Substitutions in an antibody against myroilysin

A tyrosine on a strand of Fusarium myroilysin, the target, lay against a phenylalanine and a leucine of the starting antibody Fv. The site also included aliphatic side chains, acidic residues and loops rich in glycine and asparagine. All structures and changes in binding described here were computed, not measured.

Target sequence: MKITSFLASVFAAHYASAEMVYLVNSVKGNEISSGMAWYADAGSAANLARPQDYTDVTHGSNVHWEGNPVKGTFGSGVTFTSNIFSDAASKDLNKWVGSGSNGYKEFTCWKAFSNRGKPFLLYRVDGWEVYSIYYCGSKD

Starting design: VH: EVQLVQSGAEVKKPGASVKVSCKASGYTFTNYAMTWVRQAPGQGLEWIGGINLFLGTAIYRRKFQGRVTMTADTSTSTVYMELSSLRSEDTAVYYCARSEMSKLGYWGQGTLVTVSS VL: DVQVTQSPSSLSASVGDRVTITCRSSQSIKNFGGKPKFSWYLHKPGKAPQLLIYEASKRASGVPDRFSGSGSGTDFTLTISSLQPEDFATYYCMQDGPKEWTFGQGTKVEIK

Co-folded model of the target and the binder:
Amino acid sequence: MKITSFLASVFAAHYASAEMVYLVNSVKGNEISSGMAWYADAGSAANLARPQDYTDVTHGSNVHWEGNPVKGTFGSGVTFTSNIFSDAASKDLNKWVGSGSNGYKEFTCWKAFSNRGKPFLLYRVDGWEVYSIYYCGSKD
Amino acid sequence: EVQLVQSGAEVKKPGASVKVSCKASGYTFTNYAMTWVRQAPGQGLEWIGGINLFLGTAIYRRKFQGRVTMTADTSTSTVYMELSSLRSEDTAVYYCARSEMSKLGYWGQGTLVTVSS
Amino acid sequence: DVQVTQSPSSLSASVGDRVTITCRSSQSIKNFGGKPKFSWYLHKPGKAPQLLIYEASKRASGVPDRFSGSGSGTDFTLTISSLQPEDFATYYCMQDGPKEWTFGQGTKVEIK
């Protein structure tokens, strides 16, 4: 199951070149975490590929993504701020759910999975399973 | 406020099973994990296992593997712990606690399970 | 897996005394932030346990300043600087290990 299946609806023509920031929840046994996964483009996220940069937001719990700004600073020193709508959890796959910014580019954010389904597995590392909750693509 | 409310006391015979519930309120249930700890009479605290509420997957202390099952119902914000093949040494007060990794900041009131013939 | 030794198993003390409880873990285990995966709890009969200290030295919300935790590596200490009547209880340390969580056997603090 590829992450690229969600590309067909809204951003197909533009999406191959857009930077991607995935807002993720992670699991290892009974340990949970939330973070942000950066990819240079949507194709780089395909086939369970590990992100090119990653930052943690929380450990031991998952952050409440909806209704508040959430910030993560990558290893590059770049800070991403997400602004997910308070009602985003009820939205279906590929619905518009908010915006983001890294201080250089603006991003549009979308629901990463069906509200009747399970979160989408983005990749695995060191016993962690990393699931996308929302995905954000850069504009232009 | 965060609250964890457990089901009432149980009396069981050896070989039976018990299912203890823990209903959570005052926070986003699926953003945390839940841990179960027990204390037998005259004994210390003993970790049983835990369940994350994001995916509902659990880890159990090896001693209980095969006899314990932890499940959750997100629609009611309730976690369950079922312990089977009960023995007299399973007599204890069973606690649920909301966990952020090993930080157990909020606890249920406890459920006494008595196993006697 | 990790073994935890707590001492003493009991002690008698008077209100106002300084009380020290120690735990030794068979392994040094740290979380993401480089802090020890080690905590302290208070437990009274008929009541739920109460978190006192997490990450070896951080006081939980609402815990009085007279409680302090210290230590790193494998040796950890809980100190009550001036014992109060409500502090007579059993105290447990807990190590979050790679496979299992392990409580110390407990220290019962009794009135002299």

HC and LC mark the antibody's heavy and light chains, and residues without either label belong to the target. Numbering is sequential along each chain.

The predicted outcome of HC p.Phe54Leu + HC p.Met101Val was a large loss of binding relative to the start. In CDR-H2, HC Phe54 had rested against Asn25, Val27, Pro119, Tyr131 and Ile133, while HC Met101 in CDR-H3 had met His59 and Gly60. The candidate could not be placed reliably, and neither substitution could be blamed alone.

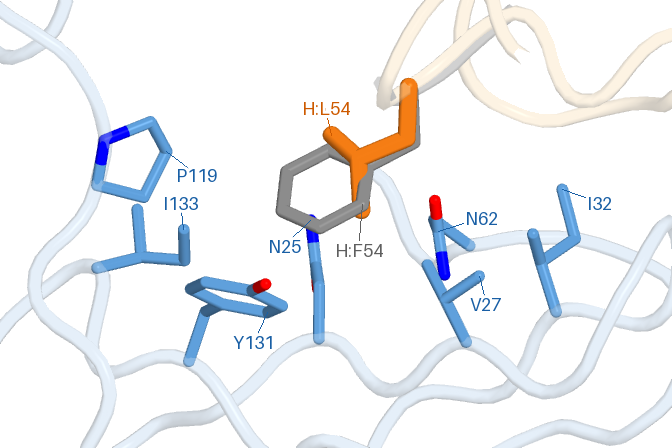
HC p.Phe54Leu is overlaid on the earlier pose near Val27, Pro119 and Tyr131, with the old side chain gray, the new one orange and target residues blue. In every panel, a dashed line is a polar contact in that particular model; the discussion ignores those that don't recur across predictions.

With HC p.Leu55Ala, the complex was expected to form far less readily. HC Leu55 in CDR-H2 had lain against Val27 and Tyr131. No dependable pose emerged, but alanine was probably too short to cover this hydrophobic surface.

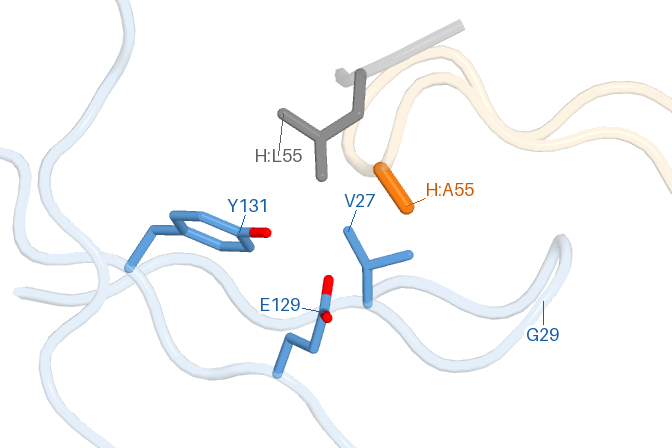
HC p.Leu55Ala is overlaid on the earlier pose beside Val27 and Tyr131.

LC p.Phe32Pro sent predicted binding sharply down from the start. The CDR-L1 phenylalanine had leaned on Asp56 and His59. The new contacts were uncertain, though proline both removes the aromatic face and constrains the backbone, and either might have mattered.

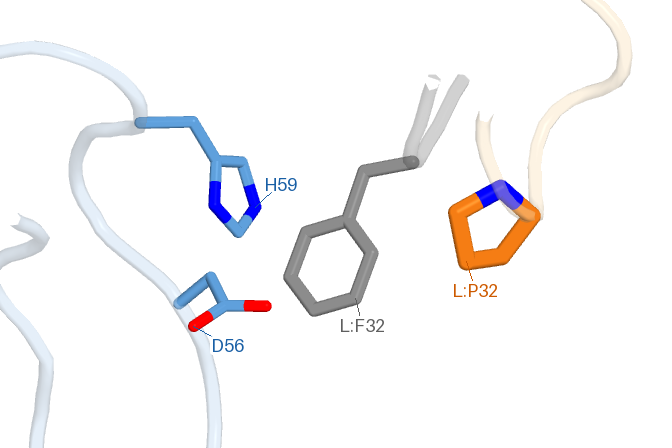
LC p.Phe32Pro is overlaid on the earlier pose beside Asp56 and His59.

HC p.Asn31Lys made a worse predicted binder. In CDR-H1, HC Asn31 had nestled against Asn62, their backbones joined by a hydrogen bond. Lysine retains the backbone groups, which suggested that its long, charged side chain fitted poorly, but there was no reliable pose to check.

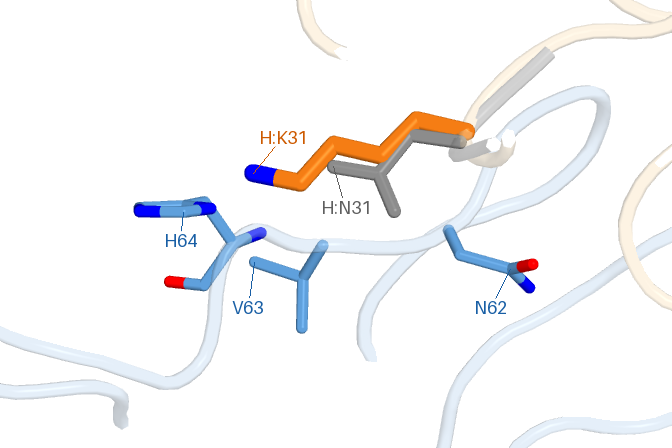
HC p.Asn31Lys is overlaid on the earlier pose near Asn62, Val63 and His64.

The computed result of HC p.Thr57Ile was a large loss of binding. This CDR-H2 threonine had only grazed Val27 and Gly29, and the candidate's placement was uncertain, so the contacts did not explain the loss.

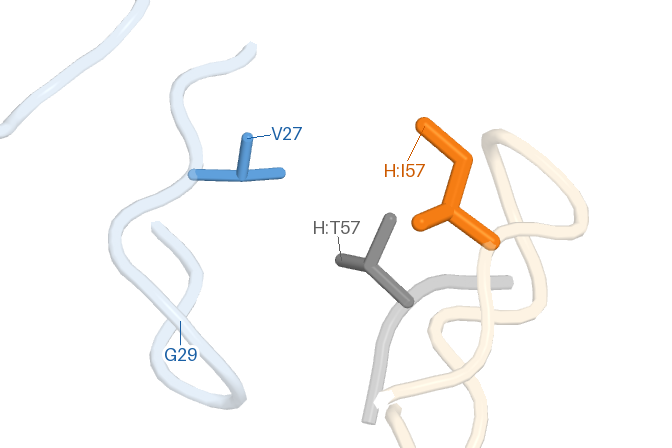
HC p.Thr57Ile is shown with Val27 and Gly29.

After HC p.Leu55Ile, the complex was predicted to form much less readily. No trustworthy arrangement replaced leucine's contacts with Val27 and Tyr131. Isoleucine is just as large but branches nearer the backbone, so shape seemed to matter as well as hydrophobicity.

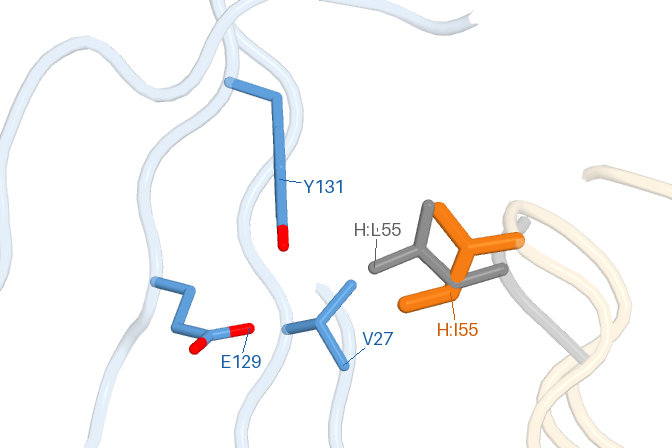
HC p.Leu55Ile is shown with Val27, Glu129 and Tyr131.

HC p.Asn31Tyr lowered predicted binding relative to the start, still the best design so far. Whether the hydrogen bond and packing with Asn62 survived was unclear, as the pose was unsettled. Like lysine, tyrosine may have been too large here.

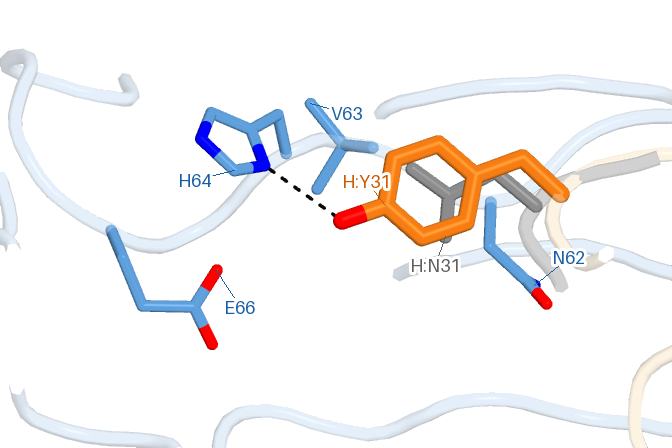
HC p.Asn31Tyr appears beside Asn62, His64 and Glu66.

HC p.Asn52Ile gave a better predicted binder and was carried forward. The CDR-H2 asparagine had hydrogen-bonded to the Gly29 backbone and touched Asn30 and Ile32. Isoleucine gave up that bond, kept the packing and reached Val27, suggesting that a nonpolar side chain suited these aliphatic neighbours. Nearby, HC Phe54 gained Ser26 but left Pro119 and Ile133, and HC Leu55 left Val27.

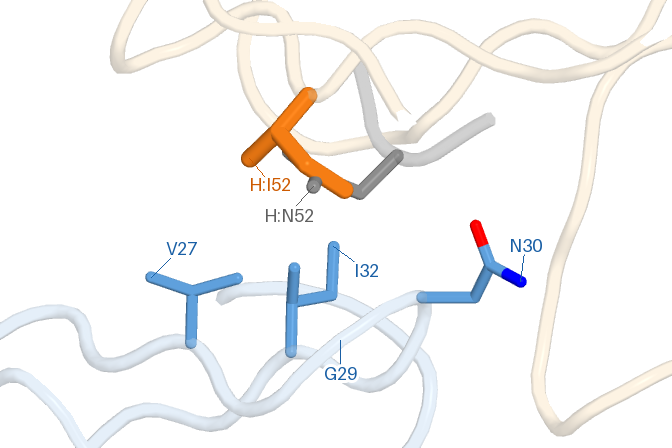
HC p.Asn52Ile appears among Val27, Gly29, Asn30 and Ile32.

The predicted outcome of HC p.Ser99Lys was a large further gain in binding, and it too was kept. Serine in CDR-H3 had only brushed Gly60. Lysine lay against Asn30, hydrogen-bonded to its backbone and formed a salt bridge with Glu31, so reach and positive charge probably both helped. LC Lys99 also gained a backbone hydrogen bond to Asn30, although LC Asp96 came close to the like-charged Glu31.

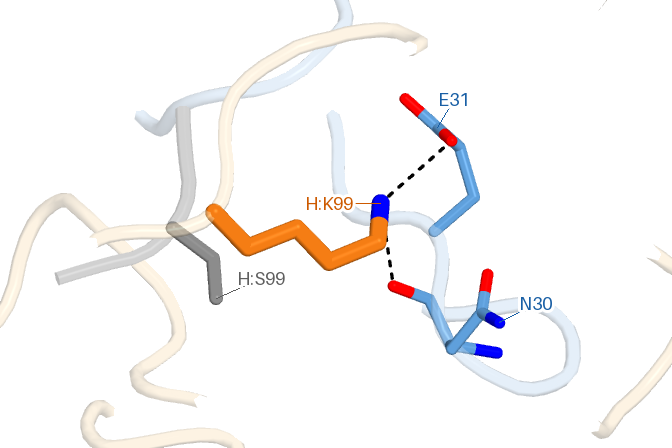
HC p.Ser99Lys is shown with Asn30 and Glu31.

With HC p.Phe54Gln, the complex was expected to form far less readily than with the best design so far. The ring had by then been contacting Asn25, Ser26, Asn62 and Tyr131. The candidate had no convincing pose, and a flexible, polar amide was presumably a poor replacement for that flat surface.

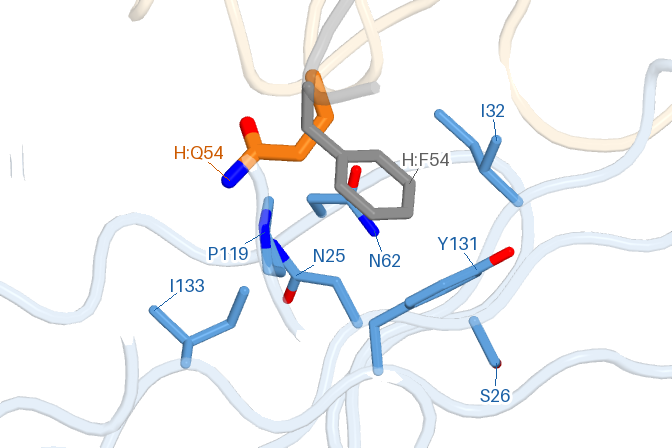
HC p.Phe54Gln appears near Asn25, Ser26, Asn62 and Tyr131.

HC p.Gly105Ala left predicted binding about level and was not retained. Neither residue at this CDR-H3 position made lasting contact with the target, consistent with an added methyl group mattering little.

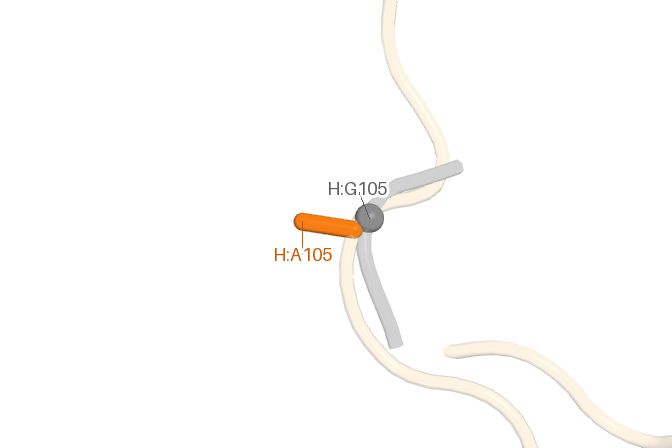
HC p.Gly105Ala is shown with no target residue close enough to draw.

HC p.Met101Gly + LC p.Trp101Leu produced a better predicted binder, and both substitutions were kept. Methionine's packing against His59 and Gly60 gave way to a hydrogen bond between the backbones of HC Gly101 and Gly60, perhaps because glycine let the loop approach more closely. In CDR-L3, LC residue 101 only skimmed Asn30 before and after. A backbone hydrogen bond to Asn30 passed from LC Lys99 to LC Gly97, and HC Lys99 stopped packing there. Neither substitution could be credited alone.

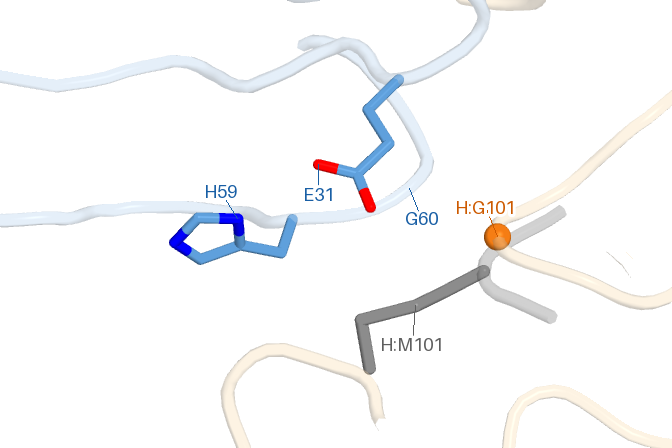
HC p.Met101Gly is shown with Glu31, His59 and Gly60.

The computed result of HC p.Ile52Asn + HC p.Leu55Tyr was a large loss of binding against this new design. HC Ile52 had touched Val27, Asn30 and Ile32, while HC Leu55 had met Tyr131 and hydrogen-bonded through its backbone to Lys118. The new contacts could not be established. Undoing the earlier gain probably contributed, which left tyrosine's share unknown.

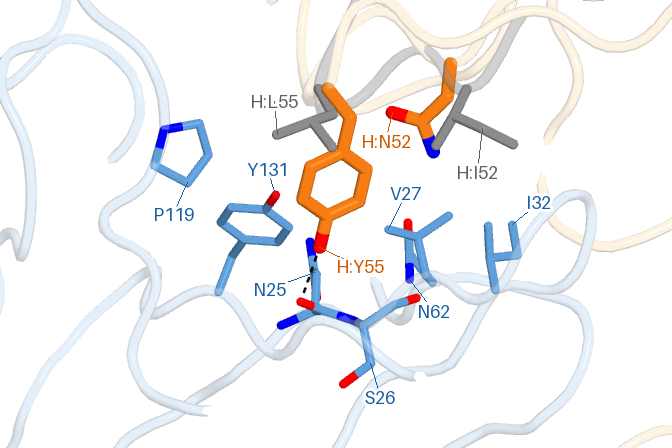
HC p.Ile52Asn + HC p.Leu55Tyr appears near Val27, Ile32 and Tyr131.

After HC p.Leu55Gly, the complex was predicted to form much less readily. Glycine lost the Tyr131 packing and kept only a faint contact with Lys118 in place of the hydrogen bond. HC Phe54 traded Ser26 for Pro119, and HC Asn31 gained a hydrogen bond to the Asn62 backbone, but these changes apparently could not replace leucine's fit.

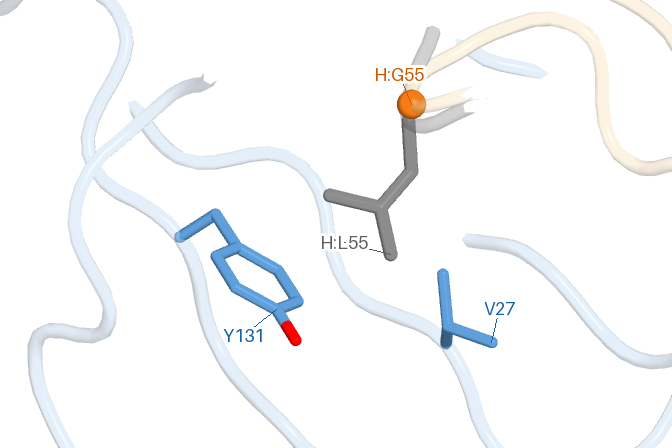
HC p.Leu55Gly is shown with Val27 and Tyr131.

HC p.Phe54Trp brought predicted binding below that of the best design so far. Tryptophan kept phenylalanine's partners, added Pro119 and hydrogen-bonded to Asn62. However, HC Ile52 left Asn30, and the backbone bonds from HC Leu55 to Lys118 and LC Gly97 to Asn30 disappeared. The larger ring seemed to gain its contacts at the expense of the wider interface.

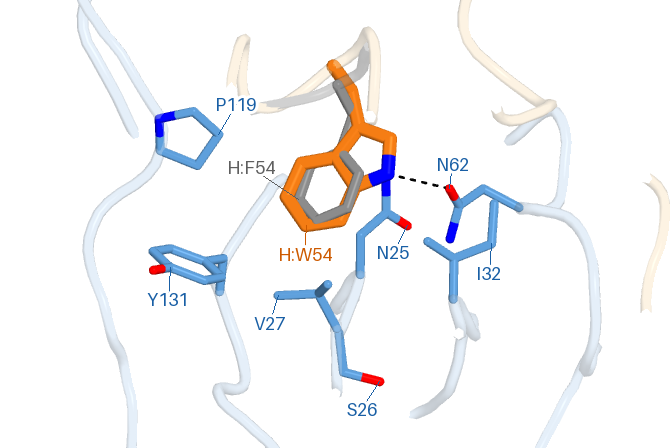
HC p.Phe54Trp appears among Asn25, Asn62, Pro119 and Tyr131.

HC p.Phe54Leu + HC p.Ile59Tyr made a far worse predicted binder. Leucine kept Asn25 and reached Pro119 but lost Ser26, Asn62 and Tyr131. Further along CDR-H2, tyrosine retained isoleucine's contact with Asn30 but not with Gly29. Reduced packing at either position could have been responsible.

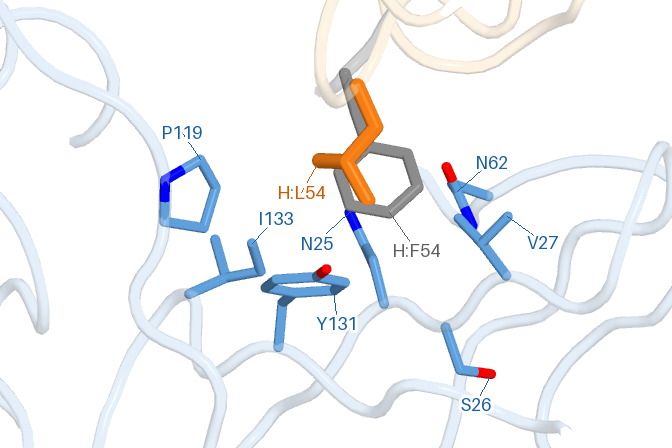
HC p.Phe54Leu is shown with Asn25, Ser26, Pro119 and Tyr131.

The predicted outcome of HC p.Thr28Ser + HC p.Asn31His was a large loss of binding. In CDR-H1, serine only grazed His64, as threonine had. Histidine preserved the backbone bond and packing with Asn62 and added His64, while LC Gly97 lost its bond to Asn30. These modest changes did not account for so large a drop.

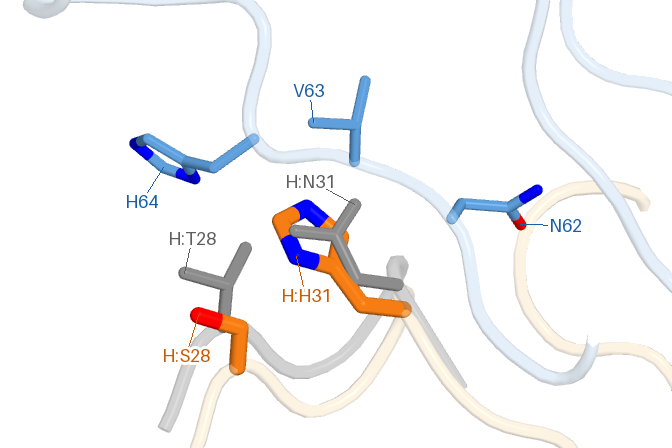
HC p.Thr28Ser + HC p.Asn31His appears beside Asn62, Val63 and His64.

The best design overall carried HC p.Asn52Ile + HC p.Ser99Lys + HC p.Met101Gly + LC p.Trp101Leu. Its interface was modelled with confidence, and it was predicted to bind far better than the start.

Final design: VH: EVQLVQSGAEVKKPGASVKVSCKASGYTFTNYAMTWVRQAPGQGLEWIGGIILFLGTAIYRRKFQGRVTMTADTSTSTVYMELSSLRSEDTAVYYCARKEGSKLGYWGQGTLVTVSS VL: DVQVTQSPSSLSASVGDRVTITCRSSQSIKNFGGKPKFSWYLHKPGKAPQLLIYEASKRASGVPDRFSGSGSGTDFTLTISSLQPEDFATYYCMQDGPKELTFGQGTKVEIK

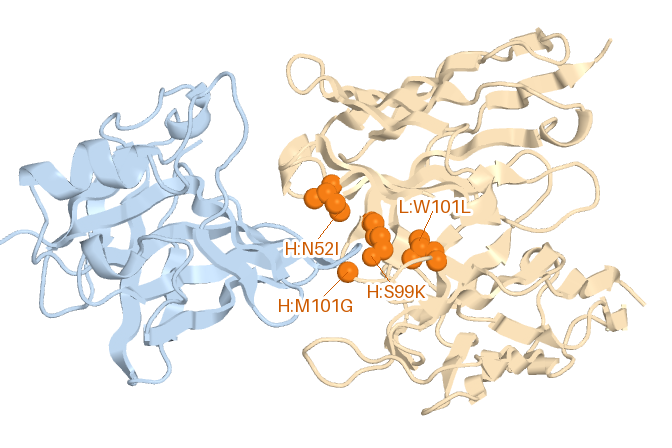
The whole final complex is shown with the target pale blue, the binder pale orange and side chains that differ from the start as orange spheres.

Against this target, the predictions favored a closely fitted hydrophobic CDR-H2: isoleucine at HC 52 against Val27 and Ile32, with phenylalanine at HC 54 and leucine at HC 55 against Tyr131. In CDR-H3 they favored lysine at HC 99, although its salt bridge was not among the final contacts, where LC Lys37 paired with Glu31. Glycine at HC 101, bonded to Gly60, was favored in company with leucine at LC 101. Around these sat a compact asparagine at HC 31 on Asn62, an aromatic ring at LC 32 on Asp56 and His59, and CDR-L3 hydrogen bonds to Asn30.

The predictions disfavored shortening or rebranching HC Leu55, replacing HC Phe54 with a polar amide or a larger ring, and enlarging HC Asn31, as well as isoleucine at HC 57 and proline at LC 32. Extra contacts at one position were no assurance of better predicted binding when others were lost elsewhere.